# Antibody variants against a selenoprotein W-related protein

Our target was a selenoprotein W-related protein from Halobacteriales.

Target sequence: MPRVNIEYCAPCRLAGEATETRRVLADWLGQRHDLNVSCSPSSEELFCVSVDGDRVWCTDPDDRIDPFEAVAAVRSQLA

Starting antibody Fv, numbered sequentially along each chain: VH: QVQLVQSGAEVKKPGASVKVSCKAFGYEFTKYYIHWVRQAPGQGLEWVGWINADTGKTNYAQKFQGRVTMTRDTSISTAYMELSRLRSDDTAVYYCAREDIIYSSLEIWGQGTMVTVSS VL: DIQMTQSPSSVSASVGDRVTIACRASESVYFGLNWYQQRPGKAPQLLIYAASKLESGVPSRFSGSGSGTDFTLTINSLQPEDFATYYCQQNFPPIPTFGGGTKLEIK

Co-folded model of the target and the binder:
């Protein structure tokens, strides 16, 4: 069972974005895959999605965070 | 070449069933979902459902739940859509389409199968 | 279900014109928005996926923009083969839904 994790900059106030990304990943991928999605706060200025410990997608915390890009990256890893 | 080739036109009476086939060429059939989309004459596109070609798992639009069955035969790389208890408003062109693995867009379409339901 | 509203339902234009077609989702679909072209008597063909990415072989006069709920298809310098019906489609779970279509007719 793949483990998907969202590591996000907590000081950047990105918990809401991480929660939304988790919901989108769980809904989008959980319909077709048996997987676990979690969030981990970080003190680093980052927003990253990993699959089984491997970062597959990262974006600048100041950029617009689009959960659909995270879905695409996770799907590419699982293909 | 990657393509989807559908079975020929059907004429049916109300109350009958129709089974449309969609044969895949040029790719690994079990790696992709197949969607079915219909279009009544002069109308827009209407999603009917999808099938996972690997597992056979399906998901149907609520409107068709209980009347549609989607299956596949992996040995001949063919998906099927069967619609039962036909009525005149089921008259439409029925398309199969392959979903892209990454973006879920419908990138490859069959040529369509006209199903006419008339008394 | 996510409702997709296209406007206009039809538009008349001349070869060489610039046309825009709008698509609005009832809730955010992020970039999960595709555009299809359907010529009369033919199957639909994918033009644009992920809101703005051109499918292979699609002419550069087509472009897509937007994210979230508001999306636009733009056709620069219309050609005779562009007179067709255009559909937007969201592909965010649990089910995909299509817009009602925009018929582009020769003036």
């Amino acid at each position: 069972m793949p483990r998907v994790n969202i590591e996000y900059c907590a000081p950047c106030r990105l918990a809401g974005e991480a929660t939304e990304t988790r919901r989108v990943l769980a809904d989008w991928l959980g319909q077709r895959h048996d997987l676990n999605v979690s969030c981990s706060p970080s003190s680093e200025e980052l927003f990253c999605v990993s699959v089984d410990g491997d970062r597959v997608w990262c974006t600048d915390p100041d950029d617009r965070i689009d959960p659909f890009e995270a879905v695409a990256a996770v799907r590419s890893q699982l293909a | 070449q990657v393509q989807l080739v559908q079975s020929g036109a059907e004429v049916k009476k109300p109350g009958a069933s129709v089974k449309v086939s969609c044969k895949a060429f040029g790719y690994e059939f079990t790696k992709y979902y197949i969607h079915w989309v219909r279009q009544a004459p002069g109308q827009g596109l209407e999603w009917v459902g999808w099938i996972n070609a690997d597992t056979g798992k399906t998901n149907y639009a609520q409107k068709f739940q209980g009347r549609v069955t989607m299956t596949r035969d992996t040995s001949i790389s063919t998906a099927y859509m069967e619609l039962s208890r036909l009525r005149s408003d089921d008259t439409a062109v029925y398309y199969c389409a392959r979903e892209d693995i990454i973006y879920s867009s419908l990138e490859i379409w069959g040529q369509g199968t006209m199903v006419t339901v008339s008394s | 279900d996510i409702q997709m509203t296209q406007s206009p339902s039809s538009v008349s234009a001349s070869v060489g014109d610039r046309v825009t077609i709008a698509c609005r989702a009832s809730e955010s679909v992020y970039f999960g928005l595709n555009w299809y072209q359907q010529r009369p008597g033919k199957a639909p063909q994918l033009l644009i996926y992920a809101a703005s990415k051109l499918e292979s072989g699609v002419p550069s006069r087509f472009s897509g923009s937007g994210s979230g709920t508001d999306f636009t298809l733009t056709i620069n310098s219309l050609q005779p083969e562009d007179f067709a019906t255009y559909y937007c489609q969201q592909n965010f779970p649990p089910i995909p839904t299509f817009g009602g279509g925009t018929k582009l007719e020769i003036k």

Every structure and binding outcome here came from prediction, and nothing was measured.

## 1. Heavy-chain Y33F and light-chain G32K

We examined binding for heavy-chain Y33F with light-chain G32K, and the predicted result was a large loss relative to the baseline, our starting antibody. Heavy-chain Y33 had rested against target R32, and light-chain G32 had grazed target F68. The variant could not be placed reliably. Lysine may have crowded the interface, or the tyrosine hydroxyl may have mattered; we could not separate the two.

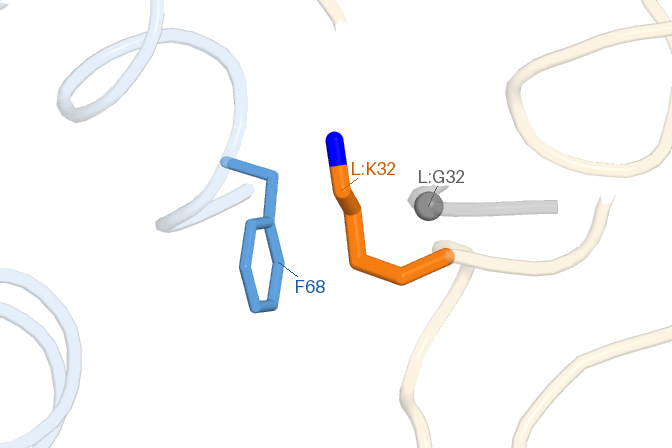
Light-chain G32K beside target F68, with the old residue gray, the new one orange and the target blue. Dashes in these pictures mark polar contacts in a single prediction; the text goes by what most predictions agree on, which may be fewer bonds.

## 2. Light-chain A50I

The predicted effect of light-chain A50I on binding, judged against the baseline, was a large reduction. Alanine had sat against target F68, and with isoleucine no dependable complex emerged. A space that suited a methyl group was probably too tight for a branched side chain.

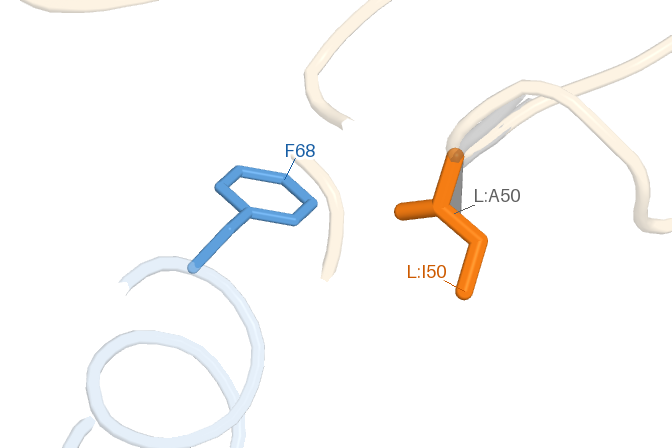
Light-chain A50I, overlaid on the earlier design's pose, beside target F68.

## 3. Heavy-chain I102V

The heavy-chain I102V variant was expected to bind about as well as the baseline, so isoleucine stayed. In CDR-H3, it lay against A72, R75 and S76 on a target helix. Valine still touched A72 and S76, and its backbone hydrogen-bonded to R75. The extra carbon seemed dispensable.

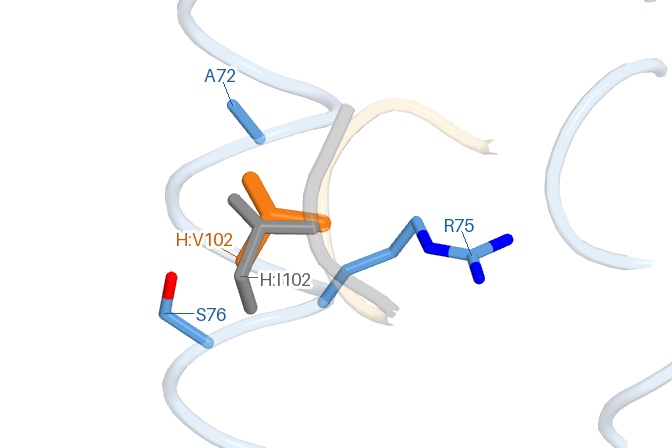
Heavy-chain I102V with target A72, R75 and S76.

## 4. Heavy-chain I102D

For heavy-chain I102D, the computed result was a large loss of binding relative to the baseline. Isoleucine's contacts with target A72, R75 and S76 gave way to an uncertain arrangement. You might expect aspartate to pair with the arginine, but stripping water from a short, charged side chain may have cost too much.

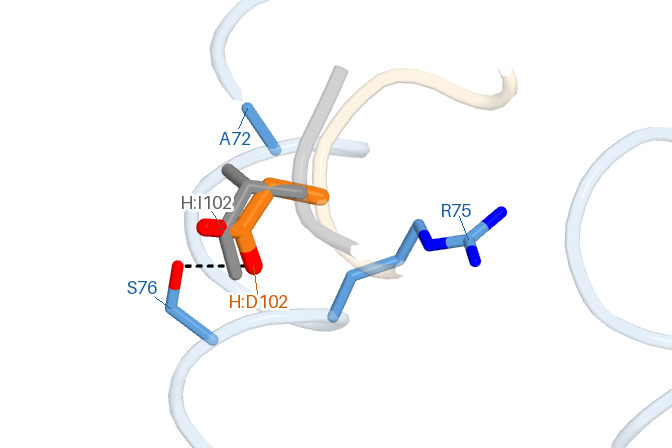
Heavy-chain I102D with target A72, R75 and S76.

## 5. Heavy-chain I102Y

The effect of heavy-chain I102Y on predicted binding was a steep drop from the baseline. No convincing complex formed in the prediction. Where isoleucine and valine had both fitted against the target helix, a rigid aromatic ring was perhaps too bulky.

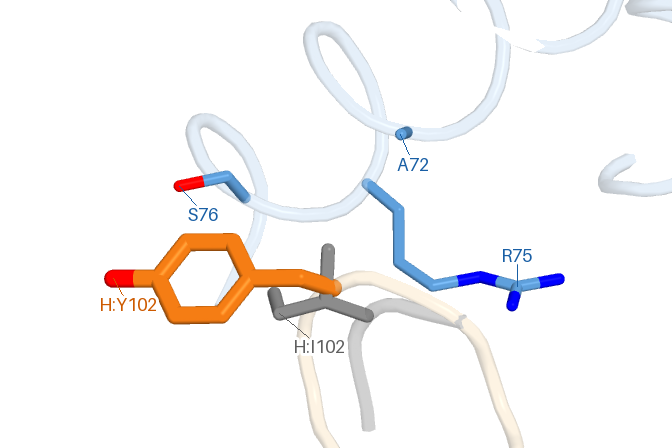
Heavy-chain I102Y with target A72, R75 and S76.

## 6. Light-chain N91W

The light-chain N91W variant was predicted to bind far less avidly than the baseline. This CDR-L3 asparagine had touched target W28, and the variant had no trustworthy placement. The large indole plausibly lacked room there.

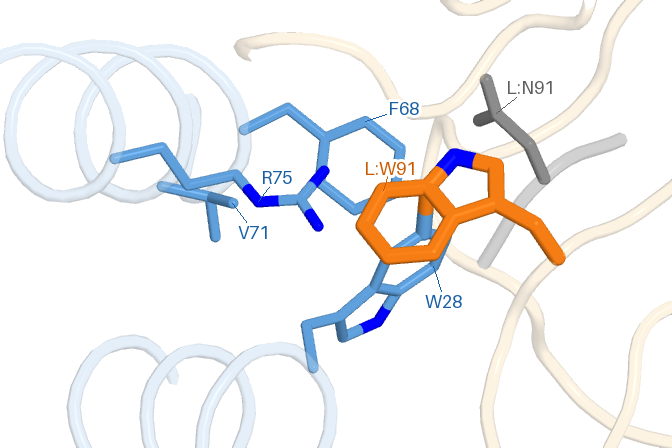
Light-chain N91W with target W28, F68, V71 and R75.

## 7. Heavy-chain I102Q and light-chain F31K

We examined heavy-chain I102Q with light-chain F31K, and the result was a gain in predicted binding over the baseline. Glutamine kept isoleucine's contact with target A72, gave up the packing on R75 and S76, and bonded to R75 through its backbone. Lysine lay against target D66 and F68, as phenylalanine had, and added a salt bridge to D66. Elsewhere, heavy-chain I101 reached target A79, and light-chain P94 settled against target Q31.

A flexible, neutral amide and a complementary charge both made chemical sense, but neither could take the credit alone. Both mutations entered the baseline.

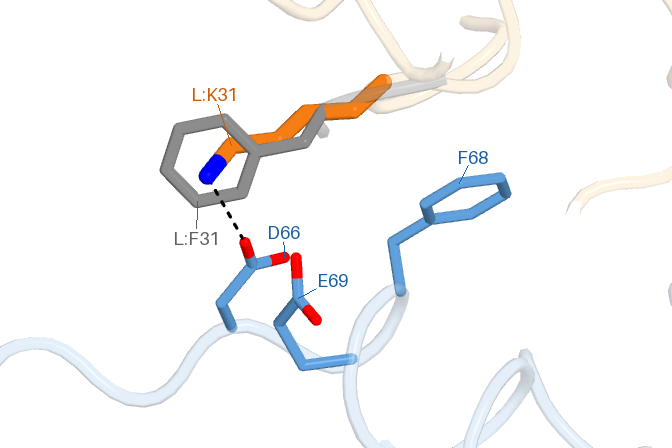
Light-chain F31K with target D66, F68 and E69.

## 8. Light-chain F92Y

The computed effect of light-chain F92Y on binding, judged against the new baseline, was neutral. Phenylalanine had touched target D27 and W28; tyrosine kept W28 and hydrogen-bonded to D27. The antibody also gained hydrogen bonds to target Q31, but lost one to R75 and its contact with A79. These shifts may have cancelled out, and the mutation was not kept.

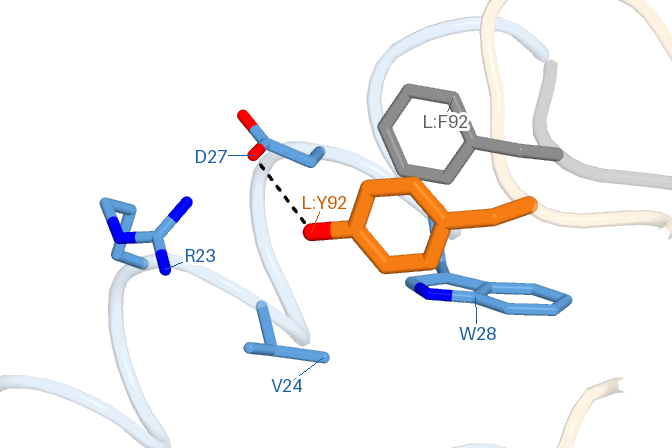
Light-chain F92Y with target R23, V24, D27 and W28.

## 9. Light-chain N91Y

The light-chain N91Y variant was expected to bind much less avidly than the baseline. Asparagine now only brushed target W28, whereas tyrosine pressed against it and hydrogen-bonded to target R32. Neighbouring light-chain F92 lost target D27, while other contacts appeared. The contacts alone did not explain so large a loss.

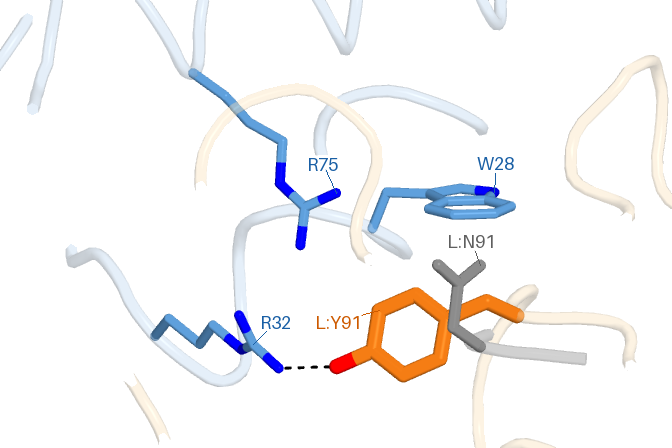
Light-chain N91Y with target W28, R32 and R75.

## 10. Light-chain K31A

For light-chain K31A, modelled binding came out at parity with the baseline. Alanine kept the contact with target F68 but lost D66, salt bridge included, while light-chain Y30 gained packing against target E20. The bridge therefore seemed to contribute little, as is common near solvent. Lysine stayed in the baseline.

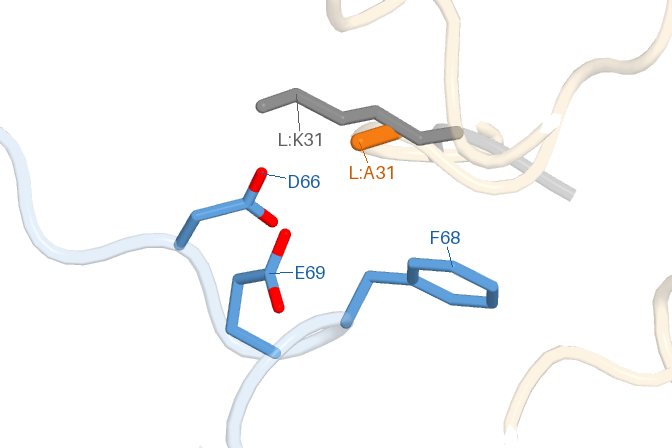
Light-chain K31A with target D66, F68 and E69.

## 11. Light-chain N91Y and F92Y

The joint effect of light-chain N91Y and F92Y was a reduction in predicted binding against the baseline. Both tyrosines leaned on target W28, and Y92 hydrogen-bonded to target D27, while light-chain P94 lost its packing on target Q31. The loss was milder than with N91Y alone, so F92Y may have partly offset an unwelcome ring at position 91.

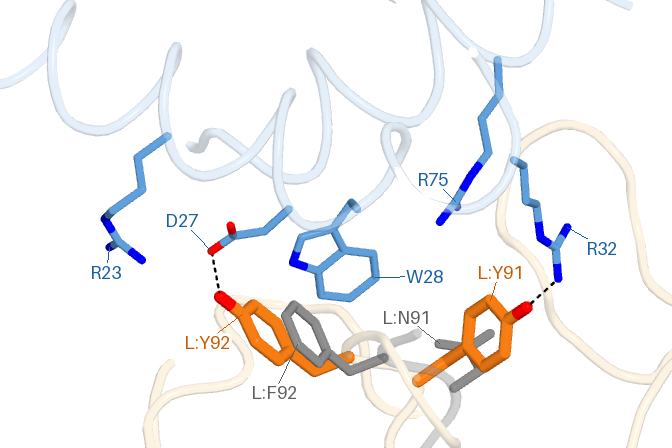
Light-chain N91Y and F92Y with target R23, D27, W28, R32 and R75.

## 12. Heavy-chain S104F

The heavy-chain S104F variant was predicted to bind more avidly than the baseline. Serine had offered a hydrogen bond to target R75. Phenylalanine instead nestled among target W28, R32, F68, V71 and R75, apparently filling a hollow lined by hydrophobic side chains and arginine stems.

Target R75 also lost its bond to heavy-chain Q102, but found a salt bridge with heavy-chain E99 and a hydrogen bond to the backbone of heavy-chain D100. Its charge thus still had partners. We carried S104F forward.

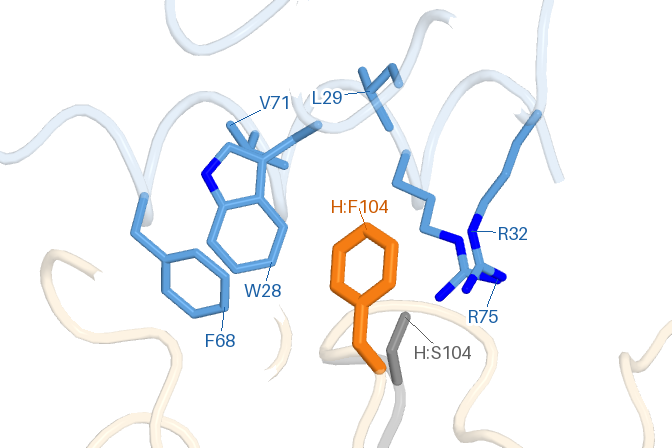
Heavy-chain S104F with target W28, L29, R32, F68, V71 and R75.

## 13. Light-chain P93F

We examined light-chain P93F, and the computed result was a large loss of binding relative to the updated baseline. Proline had rested on target D27 and W28, and the variant could not be positioned with confidence. Phenylalanine might have clashed there, or loosened a loop that proline had held in shape.

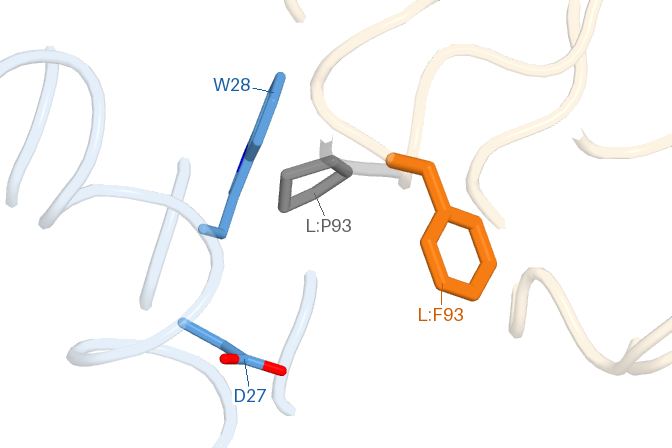
Light-chain P93F with target D27 and W28.

## 14. Light-chain P93N

The predicted effect of light-chain P93N on binding was a sharp reduction from the baseline. Again, proline's fit against target D27 and W28 was replaced by no reliable structure. Since a small polar residue fared as poorly as a large aromatic one, proline's own shape and backbone restraint probably mattered.

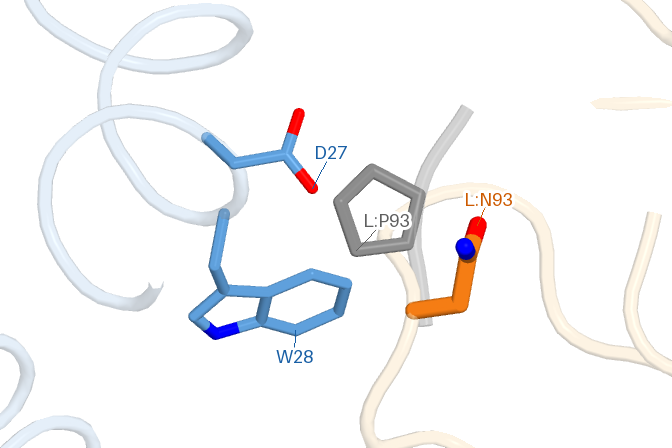
Light-chain P93N with target D27 and W28.

## 15. Light-chain F92Y

The light-chain F92Y variant, now made alongside heavy-chain F104, was expected to bind more avidly than the baseline. Here light-chain F92 had touched only target W28. Tyrosine packed against D27 as well, and hydrogen-bonded to both R23 and D27. Light-chain N91 gained a hydrogen bond to target W28, and heavy-chain W50 met target Q31.

Recall that this mutation was neutral in design 8. The two backgrounds differed only by S104F, which may have seated the antibody so that the hydroxyl was better placed. F92Y was kept.

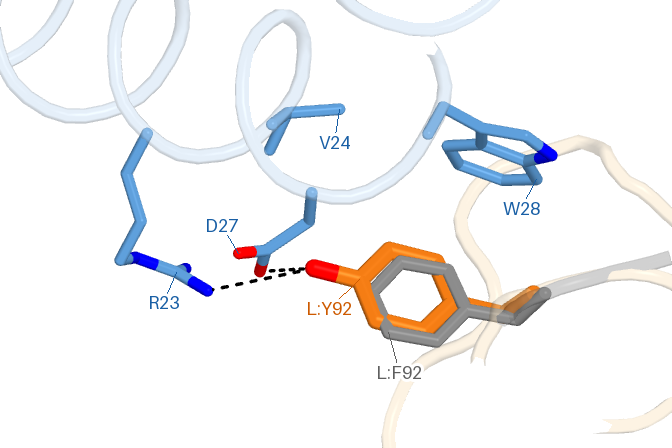
Light-chain F92Y with target R23, V24, D27 and W28.

## 16. Heavy-chain Y33W and light-chain P94S

For heavy-chain Y33W with light-chain P94S, the result was a large loss of predicted binding relative to the baseline. Tryptophan still lay against target R32, while serine touched target Q31 without proline's backbone hydrogen bond. Heavy-chain F104 gained target L29, but heavy-chain Q102 lost its bond to target A72. Target W28 lost a bond from light-chain N91 and packing from light-chain P93. Either mutation could have unsettled the interface, and neither was kept.

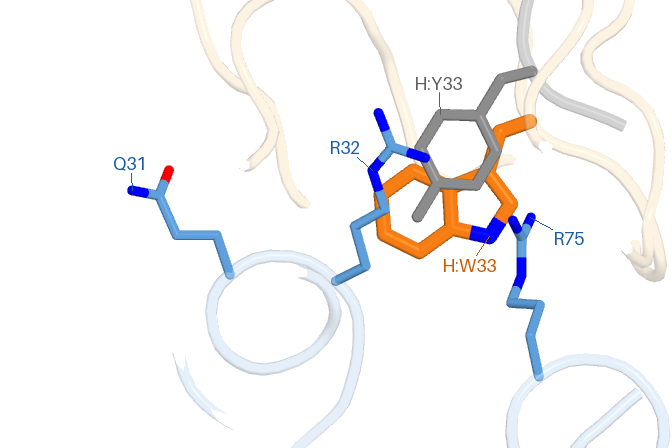
Heavy-chain Y33W with target Q31, R32 and R75.

## What the predictions favored

The best was design 15, with heavy-chain I102Q and S104F and light-chain F31K and F92Y. Its interface was modelled with confidence, and its predicted binding was far better than the starting antibody's.

Final sequence: VH: QVQLVQSGAEVKKPGASVKVSCKAFGYEFTKYYIHWVRQAPGQGLEWVGWINADTGKTNYAQKFQGRVTMTRDTSISTAYMELSRLRSDDTAVYYCAREDIQYFSLEIWGQGTMVTVSS VL: DIQMTQSPSSVSASVGDRVTIACRASESVYKGLNWYQQRPGKAPQLLIYAASKLESGVPSRFSGSGSGTDFTLTINSLQPEDFATYYCQQNYPPIPTFGGGTKLEIK

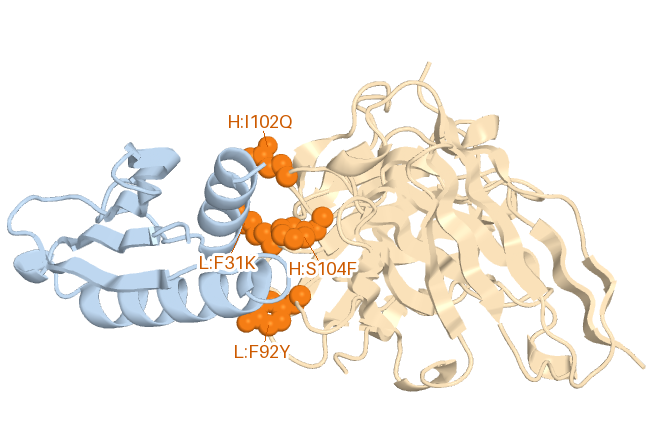
The final complex, with the target pale blue, the antibody pale orange and side chains differing from the start as orange spheres.

So what did this target want? The predictions favored an aromatic ring at heavy-chain 104, among target W28, F68 and V71, with acidic heavy-chain E99 pairing with target R32 and R75. With that ring present, they favored tyrosine at light-chain 92, bonding to target R23 and D27. Light-chain Y30 and heavy-chain Y103 likewise combined packing with hydrogen bonds, though neither was varied.

Heavy-chain 102 accepted isoleucine, valine or, in a paired change, glutamine, but not aspartate or tyrosine. Light-chain 31 did about equally well with lysine or alanine. Elsewhere on the light chain, the predictions favored a small residue at 50, asparagine over an aromatic at 91, and proline at 93. They also argued for keeping heavy-chain Y33 and light-chain G32 and P94, although these were changed only in pairs. Overall, they favored bulk in the apparent hollow beside target W28, and avoiding it where the fit already seemed close.